# Mutations in a nanobody designed against a MerR family regulator

The target is a MerR family DNA-binding transcriptional regulator from Actinomycetota.

Target sequence: MESSSAYTALLTPAEVARLFRVDPKTVTRWAQSGKLSPLRTLGGHRRYRREEVERLLTESTGEDAN

Starting nanobody, numbered sequentially along the chain: DVQLVESGGGLVQPGGSLRLSCAASGFTFSTNTMGWFRQAPGKEREFIGAITWDEGYKFYAVSEWGRFTISRDNSKNTLYLQMNSLRPEDTAVYYCAALRVDKGRGDEPLHYWGQGTLVTVSS

Backbone model:
Amino acid sequence: MESSSAYTALLTPAEVARLFRVDPKTVTRWAQSGKLSPLRTLGGHRRYRREEVERLLTESTGEDAN
Amino acid sequence: DVQLVESGGGLVQPGGSLRLSCAASGFTFSTNTMGWFRQAPGKEREFIGAITWDEGYKFYAVSEWGRFTISRDNSKNTLYLQMNSLRPEDTAVYYCAALRVDKGRGDEPLHYWGQGTLVTVSS
Repeated sequence: MESSSAYTALLTPAEVARLFRVDPKTVTRWAQSGKLSPLRTLGGHRRYRREEVERLLTESTGEDAN
Repeated sequence: DVQLVESGGGLVQPGGSLRLSCAASGFTFSTNTMGWFRQAPGKEREFIGAITWDEGYKFYAVSEWGRFTISRDNSKNTLYLQMNSLRPEDTAVYYCAALRVDKGRGDEPLHYWGQGTLVTVSS
């Protein structure tokens, strides 16, 4: 069964960090540089729109493996 | 050398199913998040989904809800994409990617890409 996080509209910093296998502080740096636009909950916690995370994944540069 | 070799593409009728494979070598597969992307003729590359190294977290593009399933077998260094209920608009070259981060450039995302496998959905 797919986890509920597979379709969640908002992701926590930890979920984004896990997806890219980076420190959560790196996700914060991405937000500060404009790569992501954070939302805040009423408690002040950051969240990221799934659409923006998809964009970051798609727009990443890379080398051909072959 | 990093190598990602996709296979399993082909011609399939609308409503059909297809399972793609991506054989990986030249890096430690079991420590990398892996992803699937596709590119239809004349269109930009589109994200399909990703799966973490430990298989505990799958992340799918909203547009693909419920039709596609990502899995991996770390013992075989292989990534899979199960595609169901295929439609003509799913026609594209499907790419496997190893999702990495370039620590030397402020942790910028940096992916390695395969050469792709063609999926054609047509009657």

All structures and outcomes here come from computational prediction, and none reflects a measurement.

## Round 1: His111→Trp

Predicted binding to the target under His111→Trp, in the binder's CDR3, is improved. Like histidine, tryptophan hydrogen-bonds to the backbone of target Leu57. It gives up packing against target Ser60, but its main chain now bonds to that of target Thr61 and Glu63, suggesting that the larger ring seats the loop better along the target's tail. This variant becomes the reference, the design on which further mutations are made.

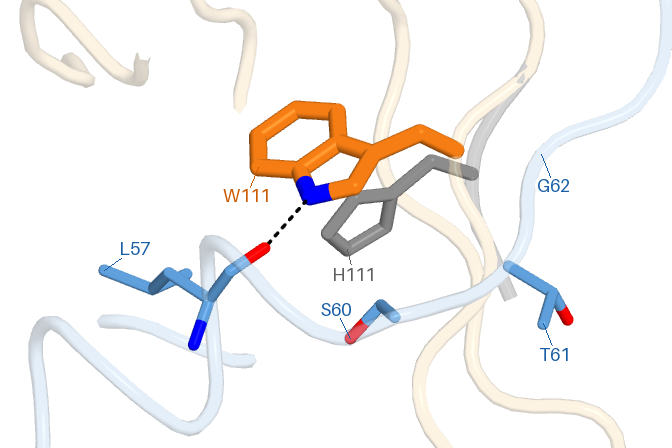
His111→Trp, with the old side chain in gray, the new one in orange, and target Leu57, Ser60, Thr61 and Gly62 in blue. In every panel, a dashed line is a polar contact in that particular model; the discussion ignores those that don't recur across predictions.

## Round 2: Trp53→Asp, Gly56→Glu and Phe59→Ala

The combined CDR2 change Trp53→Asp, Gly56→Glu and Phe59→Ala hurts predicted binding. In the reference, binder Phe59 nestles among target Leu11, Leu19, Arg50, Val53, Glu54 and Leu57. Binder Trp53 rests against target Arg21, and binder Gly56 has no lasting partner. The variant cannot be placed reliably on the target. Emptying the largely nonpolar site around the phenyl ring is a plausible cause, although no mutation is isolated.

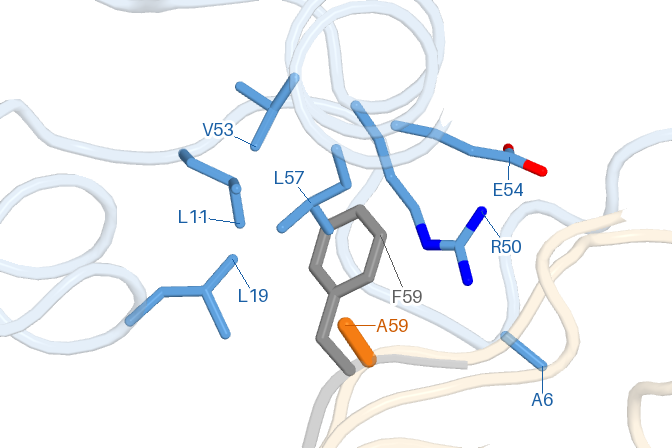
Phe59→Ala among target Leu11, Leu19, Val53 and Leu57.

## Round 3: Trp53→Glu and Phe59→Tyr

With Trp53→Glu and Phe59→Tyr present, the binder's hold on the target is expected to loosen. Again the modelled complex is too uncertain to interpret. Tyrosine may force a hydroxyl into nonpolar surroundings, while glutamate removes the aromatic surface that lies against target Arg21. Either could be responsible, and neither is kept.

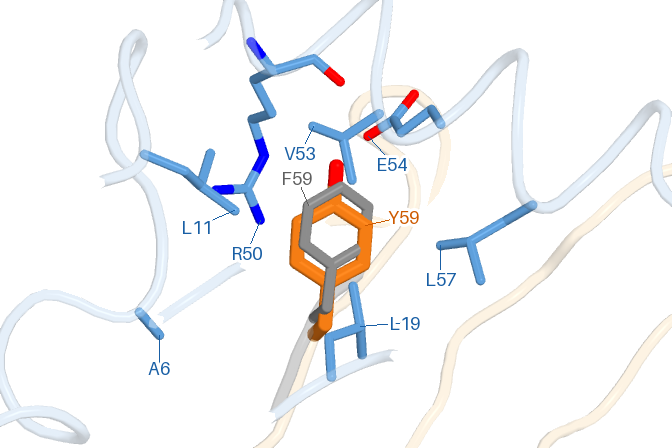
Phe59→Tyr among target Leu11, Leu19, Val53 and Leu57.

## Round 4: Lys58→Thr and Trp111→Lys

The modelled interaction made by the Lys58→Thr and Trp111→Lys variant loses strength against the reference. No dependable binding geometry emerges. Binder Lys58, in CDR2, has no stable contact to lose, whereas binder Trp111 bonds to target Leu57, Thr61 and Glu63. Losing the tryptophan is therefore the likelier cause, though this pair cannot establish it.

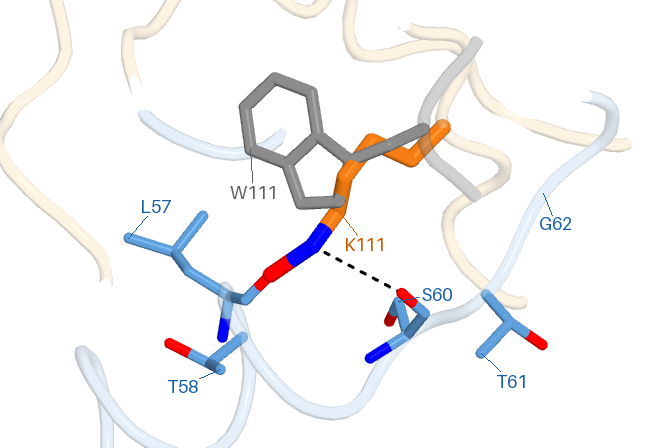
Trp111→Lys beside target Leu57, Thr58, Ser60 and Thr61.

## Round 5: Asn32→Met

Predicted affinity after Asn32→Met stands about level with that of the reference. This CDR1 asparagine only grazes target Arg21, and methionine finds no consistent partner, so little is lost or gained. The reference is unchanged.

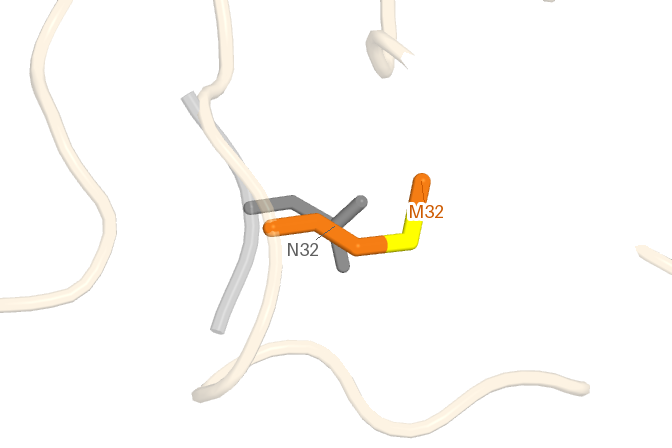
Asn32→Met, with no target residue near enough to be drawn.

## Round 6: Asn32→Met and Lys103→Glu

Computed binding under Asn32→Met and Lys103→Glu is improved. In CDR3, lysine makes no lasting contact, but glutamate lies against target Val22 and Thr26 and hydrogen-bonds to Thr26 and the backbone of target Asp23. A carboxylate is well suited to accepting bonds from hydroxyls and backbone amides. Since binder Met32 remains unengaged and is neutral alone, the glutamate probably supplies the gain. Both mutations enter the reference.

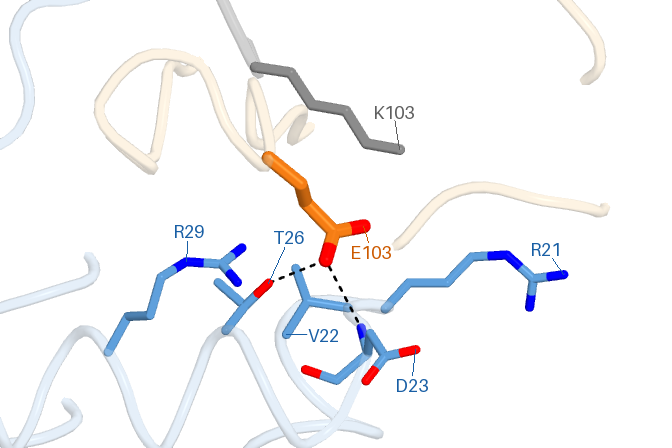
Lys103→Glu beside target Val22, Asp23 and Thr26.

## Round 7: Glu108→Arg

The Glu108→Arg change in CDR3 is roughly neutral for predicted binding. A salt bridge with target Lys35 gives way to a close approach of like charges, and binder Pro109 loses its backbone hydrogen bond to target Ser60. The contacts do not explain the lack of a penalty, though the bridge may simply contribute little. The mutation is not adopted in this round.

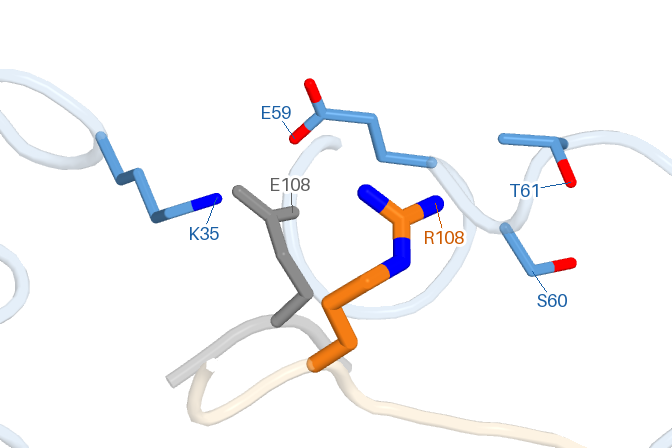
Glu108→Arg near target Lys35, Glu59 and Ser60.

## Round 8: Asp54→Ser and Glu103→Gly

With Asp54→Ser and Glu103→Gly, the binder's hold is predicted to loosen greatly. Serine in CDR2 forfeits the salt bridge with target Arg18, and glycine in CDR3 abandons target Val22, Asp23 and Thr26. Binder Val101 also leaves target Phe20. Removing acidic anchors from both loops probably explains the size of the loss, but their shares cannot be separated.

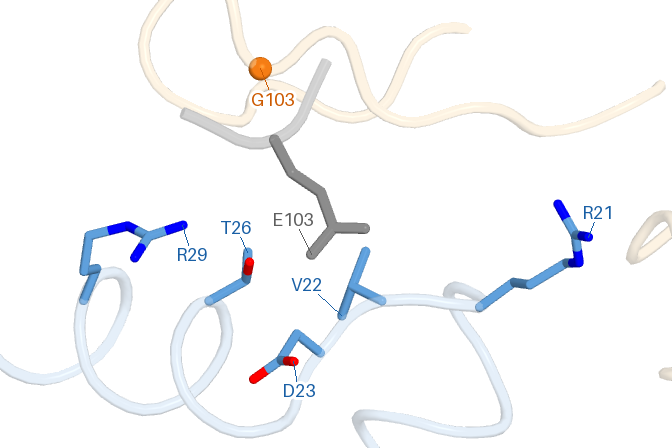
Glu103→Gly beside target Val22, Asp23 and Thr26.

## Round 9: Pro109→Asn

The computed interaction made by the Pro109→Asn variant loses strength against the reference. This CDR3 proline sits against target Phe20, Trp30 and Leu56. Asparagine still meets Phe20 and hydrogen-bonds to the Leu56 backbone, but a polar amide seems a poor match for this hydrophobic patch. Binder Tyr112 and Trp113 also lose contact with target Glu63, and the salt bridge to target Lys35 breaks.

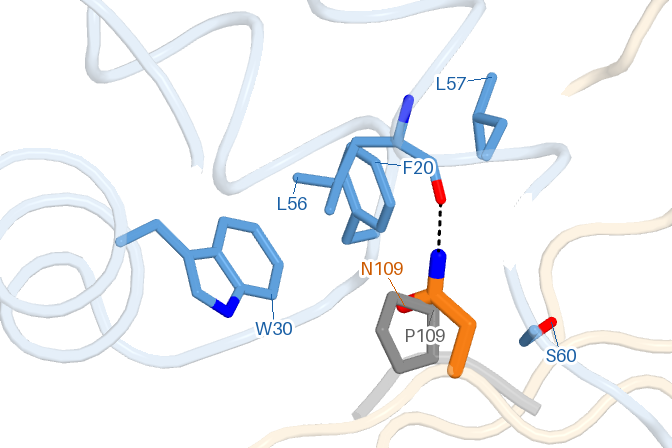
Pro109→Asn among target Phe20, Trp30, Leu56 and Ser60.

## Round 10: Tyr57→Arg, Glu108→Arg and Pro109→Ile

Predicted affinity after Tyr57→Arg, Glu108→Arg and Pro109→Ile stands above that of the reference. In CDR2, Arg57 exchanges tyrosine's packing against target Arg18 and Leu19 for a salt bridge with target Glu15 and contact with target Tyr7. Binder Ile109 keeps a nonpolar surface against target Phe20 and Leu56, while binder Arg108 has no stable partner. Because Glu108→Arg alone is neutral, the gain probably comes from position 57, position 109 or both. All three mutations are carried forward.

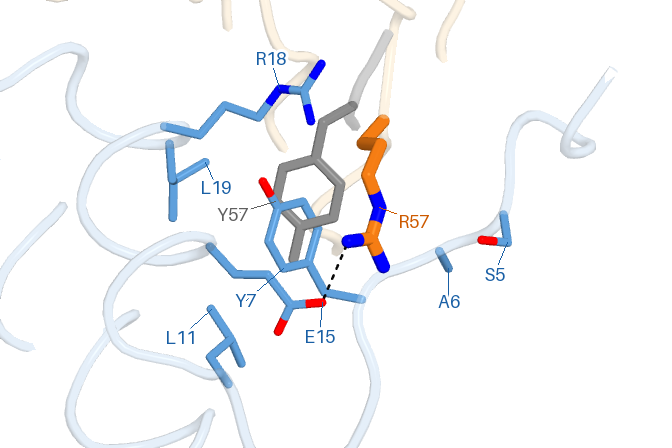
Tyr57→Arg near target Tyr7, Glu15, Arg18 and Leu19.

## Round 11: Thr33→Val and Glu103→His

Modelled binding under Thr33→Val and Glu103→His is severely impaired. In CDR1, valine resembles threonine in shape but lacks the hydroxyl that bonds to the backbone of target Leu19. Histidine still touches target Val22 and Thr26, yet loses glutamate's hydrogen bonds to target Asp23 and Thr26. Shape alone apparently cannot replace polar bonding at one or both sites.

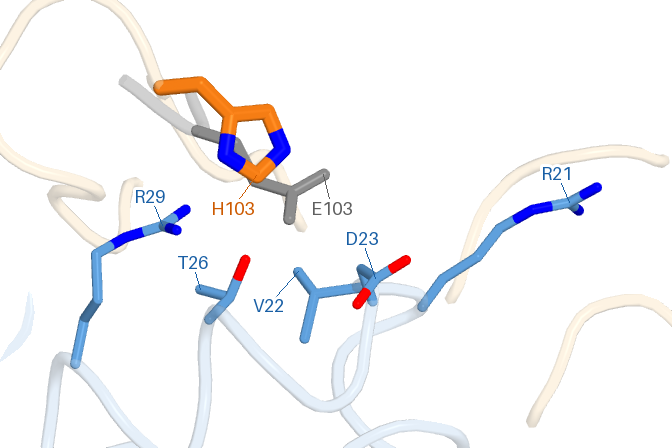
Glu103→His beside target Val22, Asp23 and Thr26.

## Round 12: Thr52→Val

The Thr52→Val change in CDR2 hurts predicted binding. Threonine contacts target Tyr7, Arg18 and Leu19, whereas valine retains only Leu19, and framework Phe37 parts from target Thr58. The reduced packing, with nothing gained elsewhere, may account for the decline. The reference stays as it is.

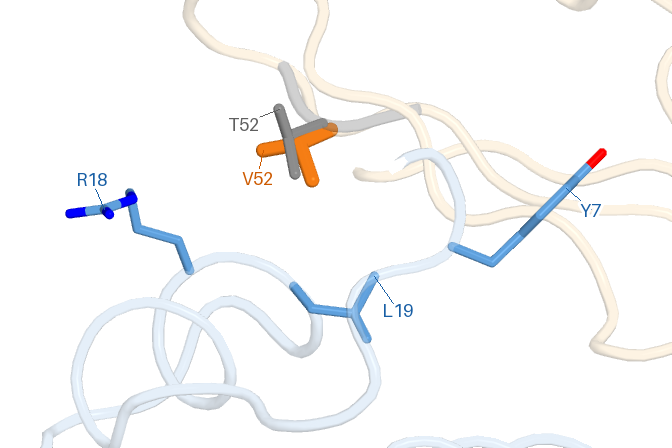
Thr52→Val beside target Tyr7, Arg18 and Leu19.

## Round 13: Phe29→Pro and Thr52→Val

Provided Phe29→Pro and Thr52→Val are present together, the binder's hold is expected to tighten. Binder Val52 again meets only target Leu19, and neither residue at CDR1 position 29 engages the target. However, the backbones of binder Ser30 and Met32 now hydrogen-bond to target Arg21, and binder Thr33 packs against Leu19, at the cost of some CDR2 packing. Since valine alone is unfavorable, proline makes the difference, perhaps by reshaping CDR1. Both mutations join the reference.

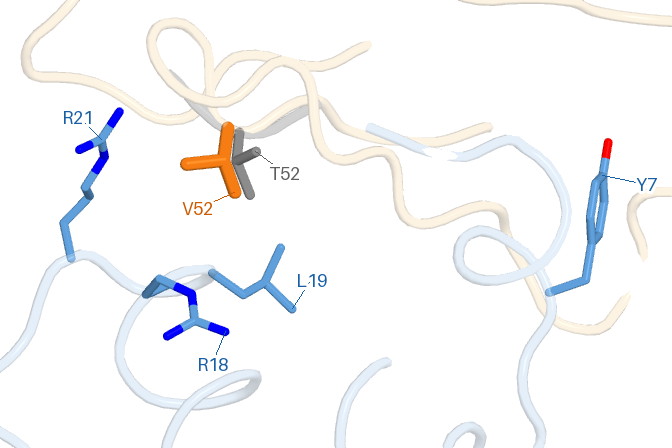
Thr52→Val beside target Tyr7, Arg18, Leu19 and Arg21.

## Round 14: Lys58→Thr

The modelled interaction made by the Lys58→Thr variant roughly keeps the strength of the reference. Lysine merely brushes the target's N-terminus, whereas threonine pairs its main chain with that of target Ser5 and Tyr7. Binder Tyr60 meanwhile loses its backbone bond to target Ala6 and its packing against Tyr7. The exchange appears even, and lysine is retained.

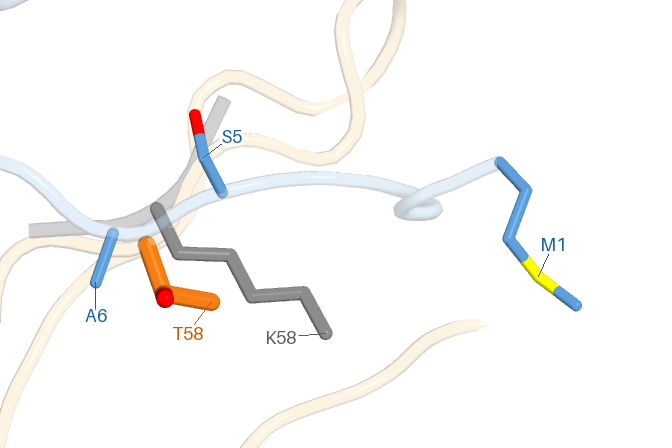
Lys58→Thr near target Met1, Ser5 and Ala6.

## Round 15: Gly56→Val

Predicted affinity after Gly56→Val stands below that of the reference. Neither residue holds the target directly, but contacts shift nearby. Despite some new CDR2 packing, binder Met32 and Asp54 lose their polar links to target Arg21, and binder Thr33 loses packing against target Leu19. Glycine may permit a loop conformation that branched valine resists.

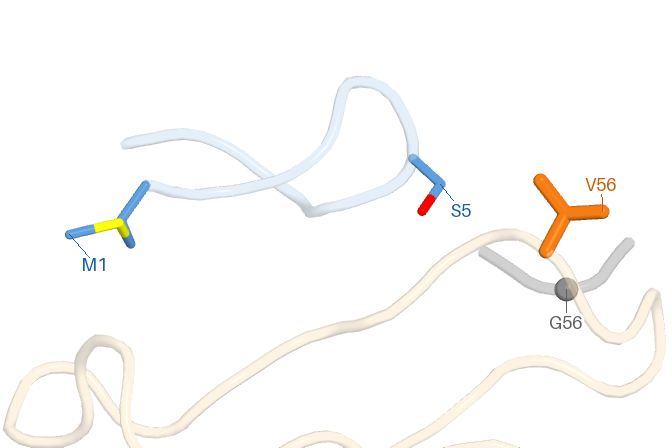
Gly56→Val near target Met1 and Ser5.

## Round 16: Met32→Lys and Lys58→Leu

Computed binding under Met32→Lys and Lys58→Leu is essentially preserved. Binder position 32 bonds to target Arg21 through its backbone, which lysine also provides. Binder Leu58 behaves much like threonine, gaining main-chain bonds to target Ser5 and Tyr7 as binder Tyr60 releases target Ala6 and Tyr7. Neither mutation is carried forward.

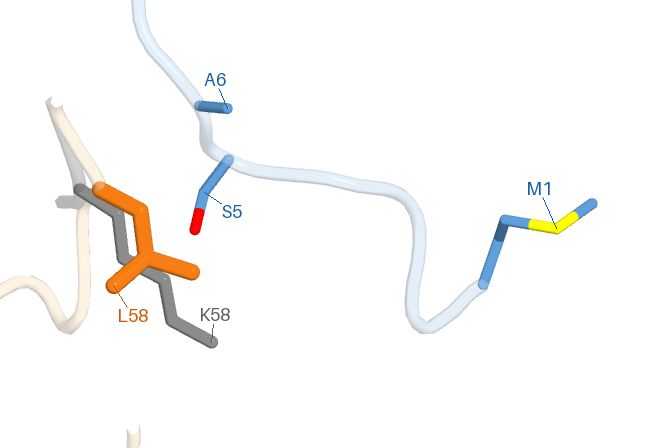
Lys58→Leu near target Met1, Ser5 and Ala6.

## Round 17: Phe59→Tyr, Asp107→Asn and Leu110→Tyr

The combined Phe59→Tyr, Asp107→Asn and Leu110→Tyr change hurts predicted binding. Binder Tyr59 keeps target Leu11 and Leu19 but loses the target helix spanning Arg50 to Leu57. In CDR3, Asn107 reduces the salt bridge with target Arg29 to a hydrogen bond and leaves target Trp30. Binder Tyr110 only skims the tail, where leucine packs against target Ala65. Any of these losses could contribute.

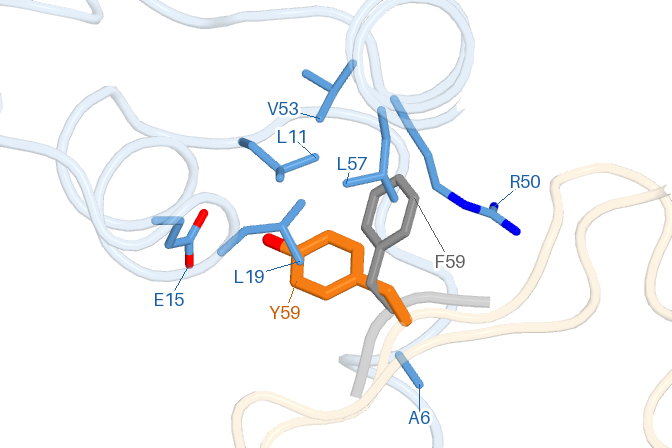
Phe59→Tyr among target Leu11, Leu19, Arg50, Val53 and Leu57.

## Round 18: Lys58→Arg

With Lys58→Arg present, the binder's hold is expected to stay about the same. Arginine forms a salt bridge with target Glu2, where lysine makes only glancing contacts nearby. An ion pair at a probably mobile chain end may be worth little, and the reference keeps lysine.

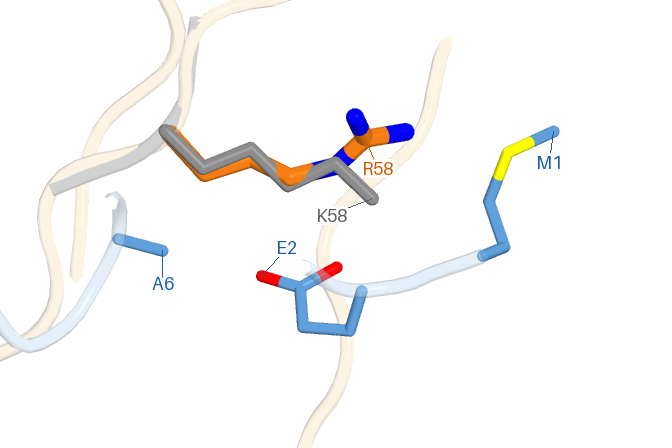
Lys58→Arg near target Met1, Glu2 and Ala6.

## Round 19: Arg57→Tyr and Asp107→Glu

The predicted interaction made by the Arg57→Tyr and Asp107→Glu variant loses strength against the reference. Tyrosine touches target Glu15 and Arg18 but cannot form the salt bridge. The longer glutamate keeps its bridge to target Arg29, yet trades target Trp30 for Thr26, against which binder Glu103 no longer packs. CDR1 also loses contacts with target Leu19 and Arg21. Either mutation may be responsible, and neither is kept.

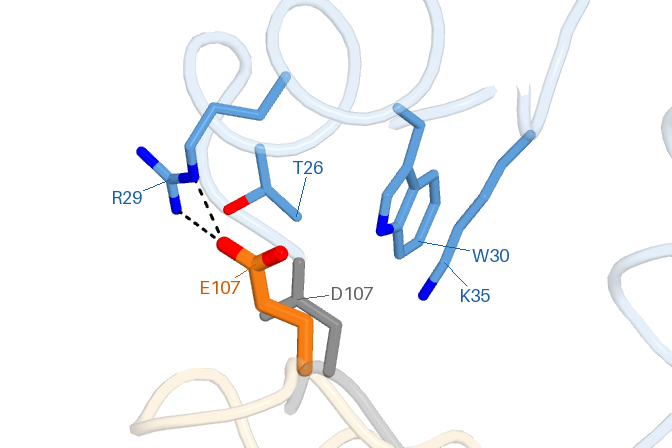
Asp107→Glu near target Thr26, Arg29, Trp30 and Lys35.

## Final design and target preferences

The best design is that of round 13, with predicted binding far better than that of the starting nanobody. It carries Phe29→Pro, Asn32→Met, Thr52→Val, Tyr57→Arg, Lys103→Glu, Glu108→Arg, Pro109→Ile and His111→Trp.

Final sequence: DVQLVESGGGLVQPGGSLRLSCAASGFTPSTMTMGWFRQAPGKEREFIGAIVWDEGRKFYAVSEWGRFTISRDNSKNTLYLQMNSLRPEDTAVYYCAALRVDEGRGDRILWYWGQGTLVTVSS

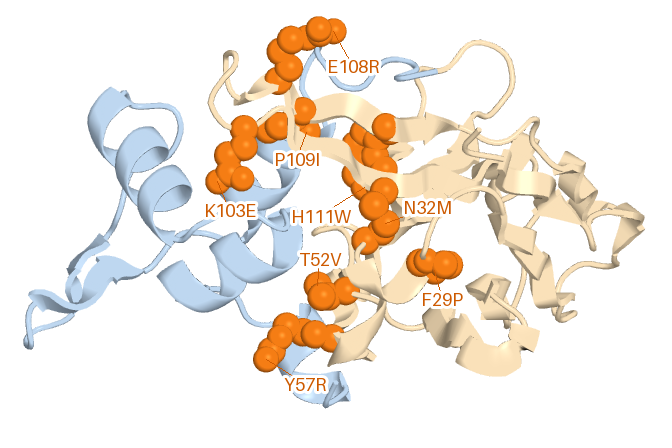
The final complex, with the target in pale blue, the binder in pale orange and the mutated side chains as orange spheres.

The predictions favor a hydrophobic center. Binder Phe59 covers target Leu11, Leu19, Val53 and Leu57, a nonpolar residue such as isoleucine at binder position 109 meets target Phe20 and Leu56, and binder Trp111 links target Leu57 with the tail.

Around this center, they favor matched polar groups, most clearly binder Glu103 against target Asp23 and Thr26. Combined mutations also support binder Thr33 for the target Leu19 backbone, binder Asp54 for target Arg18 or Arg21, binder Arg57 for target Glu15, and binder Asp107 for target Arg29 and Trp30. Binder Pro29 and Gly56 appear to act through loop shape, while positions 32, 58 and 108 tolerate varied side chains.

In the binder, the predictions argue against asparagine at 109, valine at 56, and valine at 52 without Pro29. Every variant that replaces Phe59, Glu103, Asp107 or Trp111 also fares worse, although always alongside other mutations, so these residues are best preserved.